The target is a secreted protein from leotiomyceta, or possibly one domain of it.

Target sequence: MKVSISLIVATLATSVFADLHYTGICVDNPAKGVTVYNKQATEKACAAYKNRNRGDAQWDRCPDCTLKSDHDILFYCQTAAQHIGGDELEYYCKQNGASSSIAW

Starting nanobody, numbered sequentially along the chain: EVQLVESGGRLVRTGGSLRLSCAASGSTSSIFIMGWFRQAPGKEREVVALIFVGSGTPWHADFVKGRFTISRDNAKNTVYLQMNSLKPEDTAVYYCAAFDIRRGLYYWGQGTQVTVSS

Modelled complex:
């Protein structure tokens, strides 16, 4: 009986998707259950995240972060390479006067 | 899981007025924007007006400013489009739309026909 050893490396591509996002915005929470889009904070947070360099992790930099829009009404920070961490974006949103963030 | 039902489309004369309604139901907690798009035969669907659910801040496309007004009932998941000074070029199927911020996508209604005759 011949034993064939075939190394089939079915690597799960290490998913960085668990806590990382393509898109994010800043929001204010003026009342319980009320979420208000904050355009100015979104613009500033996106620029700040683009300039971020805190280390070598995917969320530590976002060199391709850019401001995009949906029908000129919703401006959002977008990274095709999925660099946005939720906590990191929220830090920049709060630094720029917003209450929190939404990322997706 | 979000369903949108439009109503109010009909035949009206040039210069006339019409009010469209859209009721949202289902899992609406992450709906961030609601509004109206339209599509005339042989043309691409185009945005008419949008409203932020949280603030009620409206937005209108330039081609309808001064004629159309979007509004929302705070107590209901319902948006309205008041259409005044209607023109034949406003003839289209009008679609209610809702943007789910968590999924990053729009939900669409079935559409309501608006026809403006001379």
């Amino acid at each position: 009986m011949k034993v064939s050893i075939s190394l089939i490396v079915a690597t799960l591509a290490t998913s960085v998707f668990a806590d990382l996002h393509y898109t994010g915005i800043c929001v204010d929470n003026p009342a319980k259950g009320v979420t208000v889009y904050n355009k100015q904070a979104t613009e500033k947070a996106c620029a700040a995240y683009k300039n971020r360099n805190r280390g070598d992790a995917q969320w530590d930099r976002c060199p391709d972060c850019t401001l995009k829009s949906d029908h000129d009404i919703l401006f959002y920070c977008q990274t095709a390479a999925q660099h946005i961490g939720g906590d990191e974006l929220e830090y920049y949103c709060k630094q720029n006067g917003a209450s929190s963030s939404i990322a997706w | 899981e979000v369903q949108l039902v439009e109503s109010g489309g009909r035949l009206v004369r040039t210069g006339g007025s019409l009010r469209l309604s859209c009721a949202a139901s289902g899992s609406t907690s992450s709906i961030f924007i609601m509004g109206w798009f339209r599509q005339a035969p042989g043309k691409e669907r185009e945005v008419v007006a949008l409203i932020f659910v949280g603030s009620g801040t409206p937005w209108h496309a330039d081609f309808v400013k001064g004629r159309f007004t979007i509004s929302r009932d705070n107590a209901k998941n319902t948006v309205y489009l008041q259409m005044n000074s209607l023109k034949p070029e406003d003839t289209a199927v009008y679609y209610c739309a809702a943007f789910d911020i968590r999924r990053g996508l729009y939900y669409w209604g079935q559409g309501t026909q608006v026809t403006v005759s001379s």

Every structure and every verdict on binding here comes from prediction, not measurement.

The first round makes the substitution F32T in the nanobody's CDR1, and it ranks far worse than the start. Phe32 lies against target Ile25, Val27, Tyr37 and Leu74, whereas the threonine variant cannot be placed reliably. A small, polar side chain probably leaves too much of this hydrophobic patch uncovered. The starting design remains the incumbent, the best so far and the basis for each new variant.

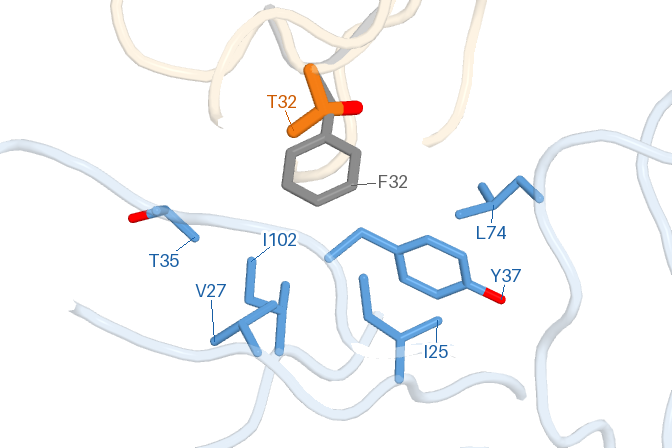
F32T laid onto the earlier pose, with the old side chain gray, the new one orange, and target Ile25, Val27, Thr35, Tyr37, Leu74 and Ile102 blue. Here and below, any dashes link polar atoms that lie close in one sampled model; the text follows the consensus of the predictions, so the two can differ.

G54A, in CDR2, ranks worse. Gly54 skims the target loop from Val34 to Val36, and alanine still only grazes Thr35 and Val36. Meanwhile binder Ser55 loses target Val36, and binder Phe32 trades target Leu74 for Thr35. Even an added methyl group seems to disturb the neighboring fit.

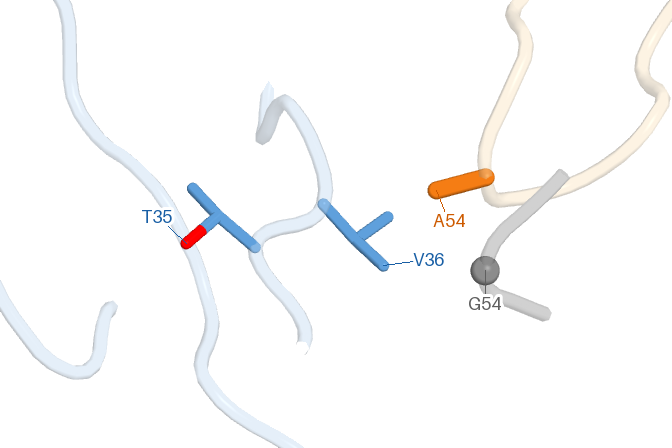
G54A beside target Thr35 and Val36.

Also in CDR2, F52M is expected to reduce affinity sharply. Methionine keeps the ring's contacts with target Tyr37 and Ile73 and adds Leu74, but binder Phe32, Phe37 and Ser55 lose target Leu74, His71 and Val36, respectively. A rigid ring may support the wider interface better than a flexible chain.

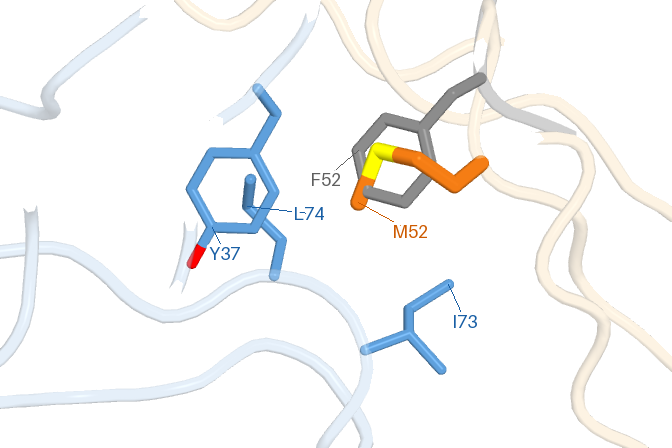
F52M with target Tyr37, Ile73 and Leu74.

The next round tries L50K in CDR2, which ranks far worse. Leucine's packing against target Ile73 gives way to a salt bridge with Asp70, and binder Phe32 loses target Leu74. The ion pair probably cannot repay the lost packing and the cost of drawing a charge out of water.

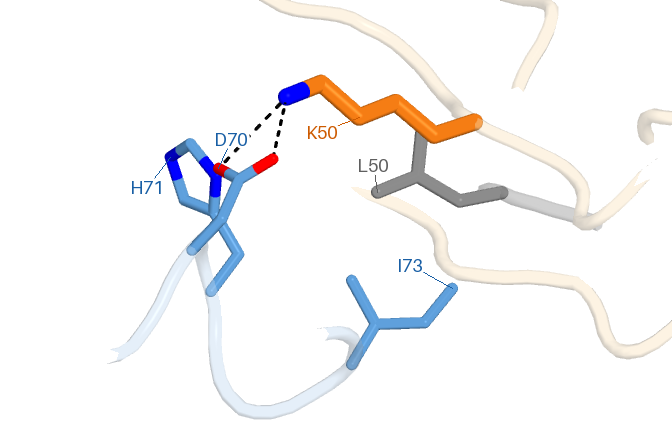
L50K near target Asp70, His71 and Ile73.

In CDR3, G104V brings a large drop in predicted affinity. Gly104 only brushes the target's Trp104, and with valine there is no dependable pose to inspect. The loop may need the room or backbone freedom that glycine allows.

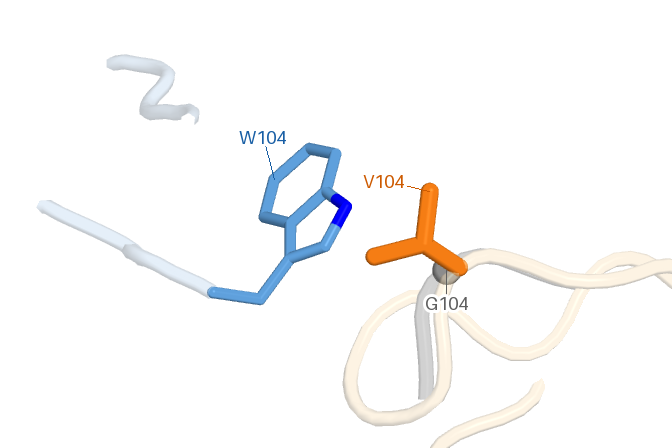
G104V overlaid on the earlier pose beside target Trp104.

Y106R, further along CDR3, ranks far worse. Tyr106 both rests against target Asp70 and hydrogen bonds to it. Arginine might look like a natural partner for aspartate, but this variant's placement is uncertain. Opposite charge alone apparently cannot replace the fit of a ring and its hydroxyl.

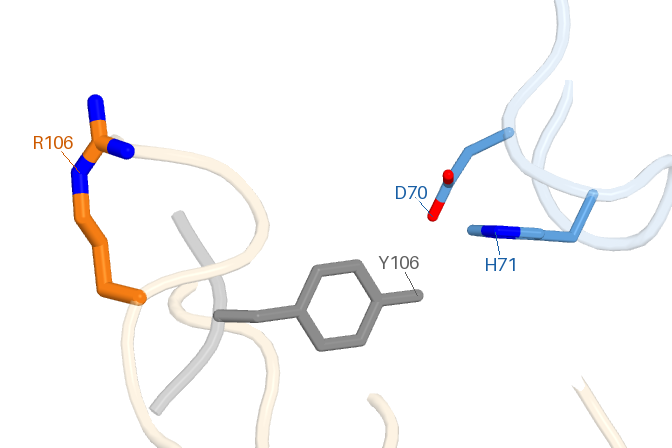
Y106R laid onto the earlier pose with target Asp70 and His71.

With R103Y in CDR3, the design ranks worse. Arg103 has no consistent partner on the target, and tyrosine makes only a glancing contact with target Trp104. The contacts do not explain the decline.

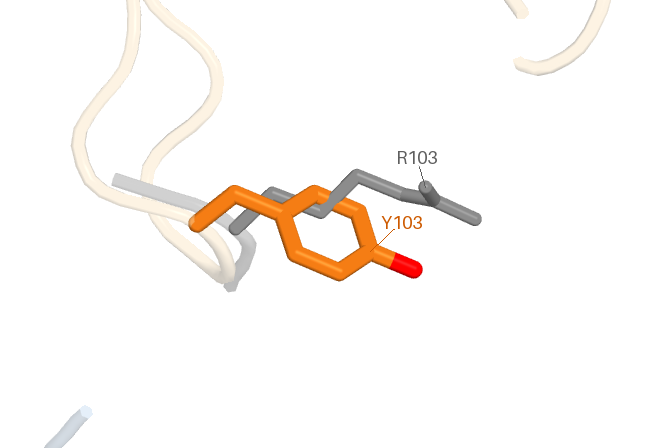
R103Y, with no target residue near enough to draw.

Back in CDR2, G54W is expected to reduce affinity greatly. Glycine sits lightly against target Val34, Thr35 and Val36, while the tryptophan variant yields no trustworthy pose. Together with the milder setback from alanine, this suggests that added bulk is poorly tolerated here.

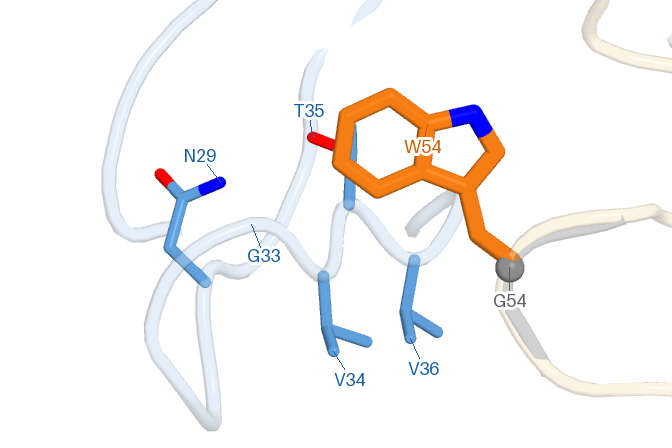
G54W overlaid on the earlier pose near target Asn29 and Gly33 through Val36.

Next door, S55G ranks far worse. Serine nestles against target Val36, and glycine keeps no lasting contact. Removing the side chain may both give up that packing and leave CDR2 too flexible.

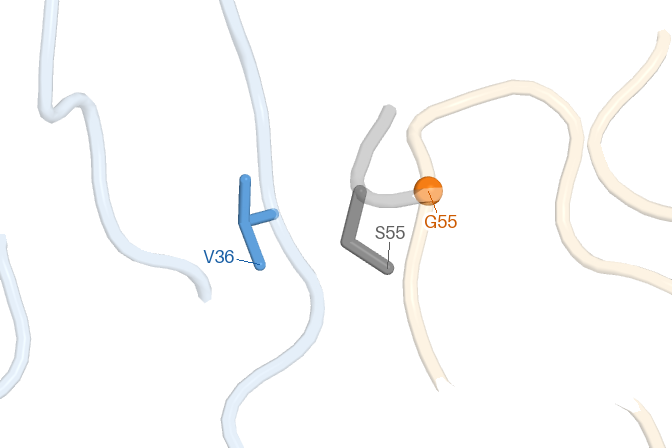
S55G beside target Val36.

F32M returns to CDR1 and ranks worse. Where phenylalanine presses into the target's hydrophobic patch, methionine merely brushes Ile25, Tyr37 and Ile102. Being hydrophobic seems insufficient without the ring's broad, flat face.

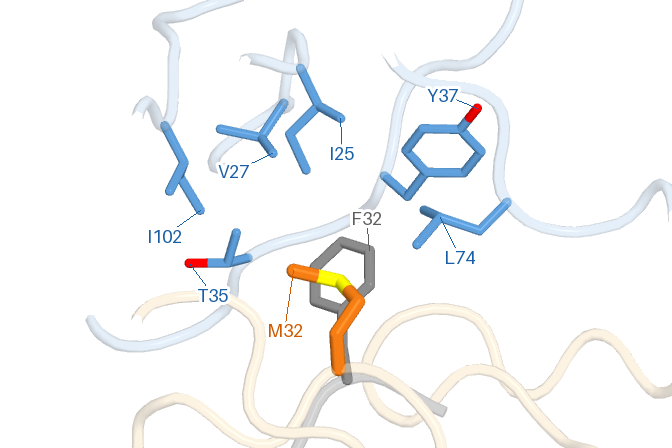
F32M among target Ile25, Val27, Tyr37, Leu74 and Ile102.

Predicted affinity falls with F52R in CDR2. Arginine retains target Tyr37 and Ile73 and reaches Leu74, but the nanobody shifts. Binder Ile33 gains target Asp70 and Ile73, and binder Phe32 loses target Leu74. Target His71 exchanges the framework's Phe37 and Val47 for binder Trp59. As with methionine, keeping the local partners does not preserve the surrounding fit.

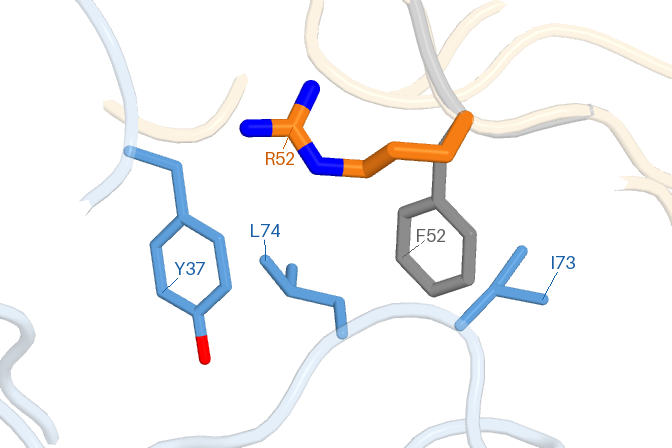
F52R with target Tyr37, Ile73 and Leu74, the old binder laid onto the new pose.

The CDR1 substitution F32L ranks worse. Leucine holds on to target Leu74 but gives up Ile25, Val27 and Tyr37, and binder Ser55 comes away from target Val36. Leucine is probably too small to span the patch.

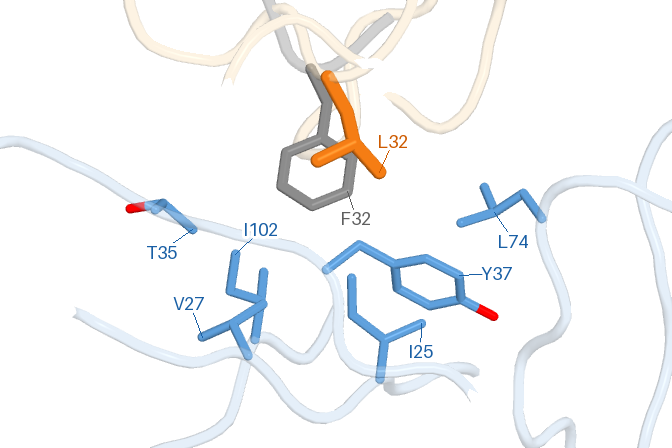
F32L facing target Ile25, Val27, Tyr37 and Leu74.

S55K, in CDR2, ranks far worse. Serine's contact with target Val36 cannot be compared with lysine's, because the variant has no reliable pose. With both glycine and lysine faring badly, the site appears to prefer a compact side chain.

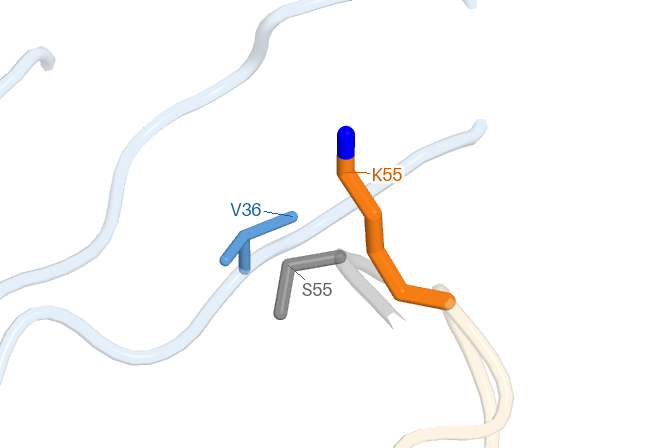
S55K next to target Val36.

R102N, in CDR3, leaves predicted affinity about unchanged. Arginine grazes target Trp104, and asparagine grazes both Ile102 and Trp104, so neither seems to contribute much. The starting design is still the incumbent.

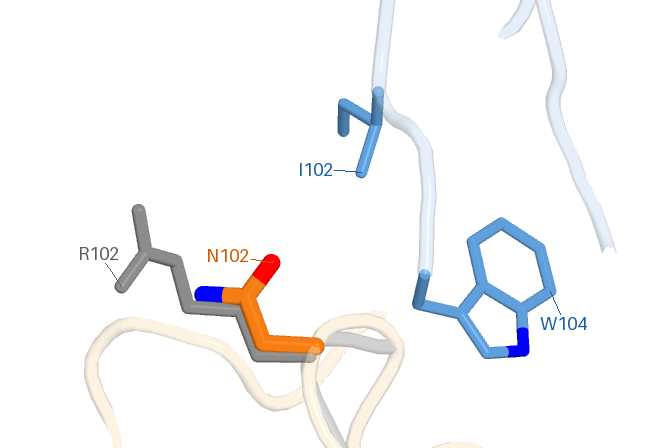
R102N near target Ile102 and Trp104.

In CDR1, I33Y is expected to enhance affinity. Isoleucine meets only target Leu74. Tyrosine keeps that contact, extends to Ile73 and hydrogen bonds to Asp70, while binder Phe32 gains target Ile102. Tyrosine plausibly suits this boundary between greasy and acidic surfaces, offering a ring to one and a hydroxyl to the other. This variant becomes the incumbent.

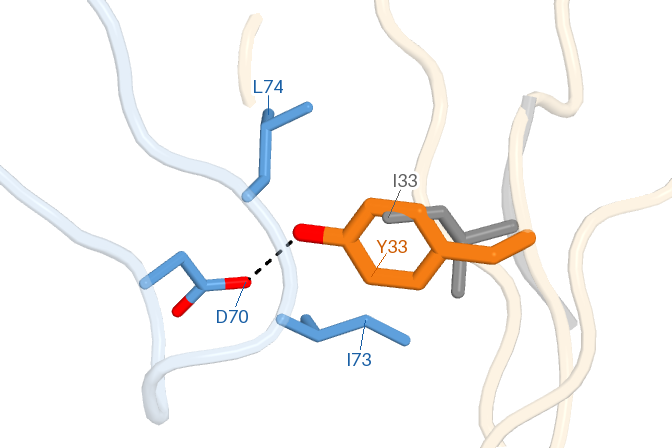
I33Y with target Asp70, Ile73 and Leu74.

Added to that design, L50N in CDR2 ranks better. Asparagine lies against target Ile73 as leucine did, and binder Trp59 now meets target Asp72 and hydrogen bonds to its backbone. Unlike lysine, asparagine is compact and neutral, which may let its neighbors settle closer without sacrificing the local packing. The incumbent now carries I33Y+L50N.

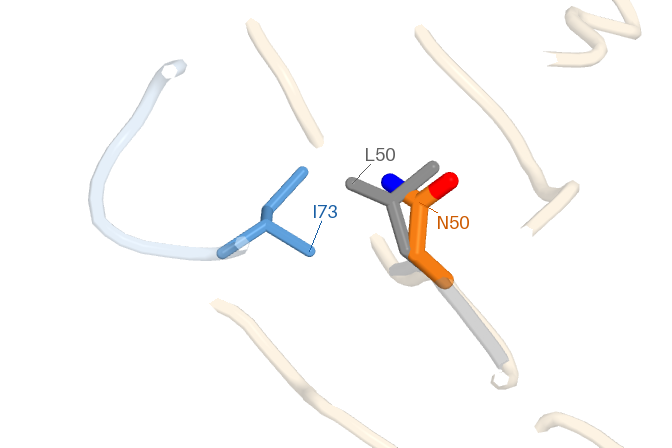
L50N beside target Ile73, the old binder laid onto the new pose.

G104S, in CDR3, ranks worse than this incumbent. Serine turns glycine's faint contact with target Trp104 into a hydrogen bond, so the contacts alone do not account for the result. As with valine, the cost may lie in the loop's shape, and Gly104 stays.

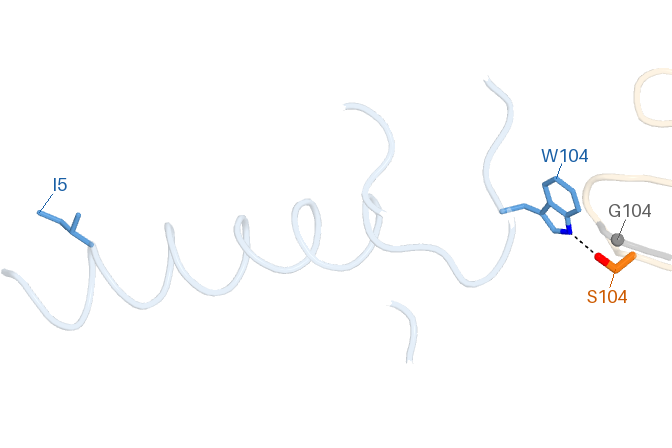
G104S with target Ile5 and Trp104.

A large loss of predicted affinity follows Y33F in CDR1. Phenylalanine preserves the packing against target Ile73 and Leu74 but cannot hydrogen bond to Asp70. Since only the hydroxyl is removed, this is good evidence that the bond is central to tyrosine's advantage. Tyr33 is kept.

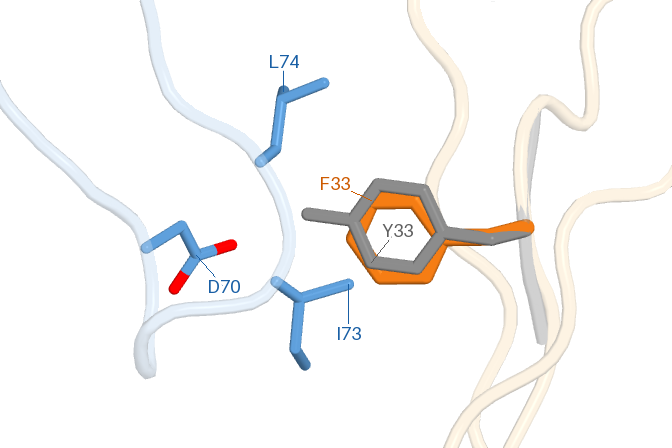
Y33F beside target Asp70, Ile73 and Leu74.

At the neighboring position, F32W ranks far worse. Tryptophan keeps target Ile25 and Ile102 but swaps Tyr37 and Leu74 for Val27 and Thr35, and binder Ser55 loses target Val36. The larger ring seems to sit differently and unsettle CDR2, so Phe32 remains.

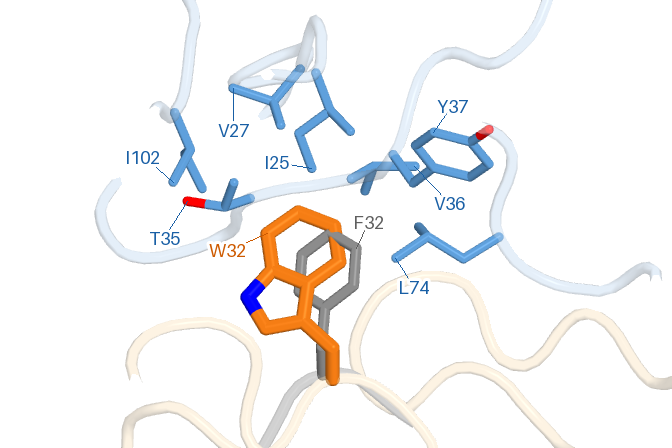
F32W among target Ile25, Val27, Thr35, Val36, Tyr37, Leu74 and Ile102.

The best design overall is I33Y+L50N, which ranks far better than the start and has a confidently predicted interface.

Final nanobody: EVQLVESGGRLVRTGGSLRLSCAASGSTSSIFYMGWFRQAPGKEREVVANIFVGSGTPWHADFVKGRFTISRDNAKNTVYLQMNSLKPEDTAVYYCAAFDIRRGLYYWGQGTQVTVSS

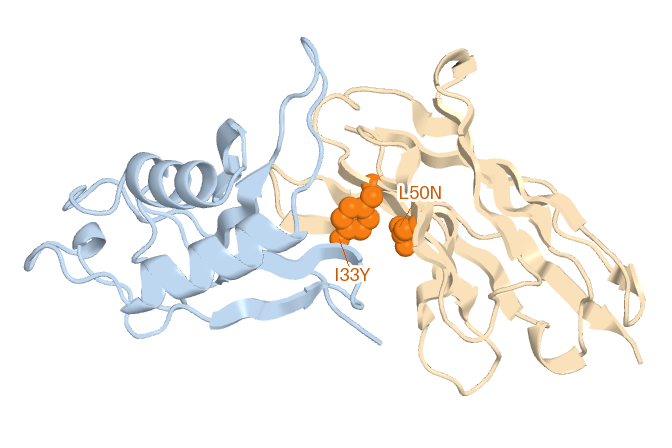
The final complex, with the target pale blue, the binder pale orange and the I33Y+L50N side chains as orange spheres.

Against this target, the predictions favor closely fitted hydrophobic packing, supported by hydrogen bonds from neutral side chains. Binder position 32 does best with phenylalanine, covering target Ile25, Tyr37, Leu74 and Ile102, and position 52 prefers the same ring against target Tyr37 and Ile73. Tyrosines at binder positions 33 and 106 supply hydrogen bonds to target Asp70. A compact asparagine at position 50 meets target Ile73 and appears to help binder Trp59 reach target Asp72, while serine at 55 suits target Val36. Binder Phe37 and Val47 against target His71, and binder Ile101 against target Ile102 and Trp104, complete the interface, though these three positions and Trp59 are untested.

The predictions argue against smaller, floppier or bulkier replacements for binder Phe32, and against long, positively charged side chains at 50, 52, 55 and 106, even where an acidic partner is close. They also favor leaving the glycines at 54 and 104 alone. A new salt bridge or hydrogen bond is not enough by itself: the substitutions expected to enhance affinity add one while keeping the packing at their own site.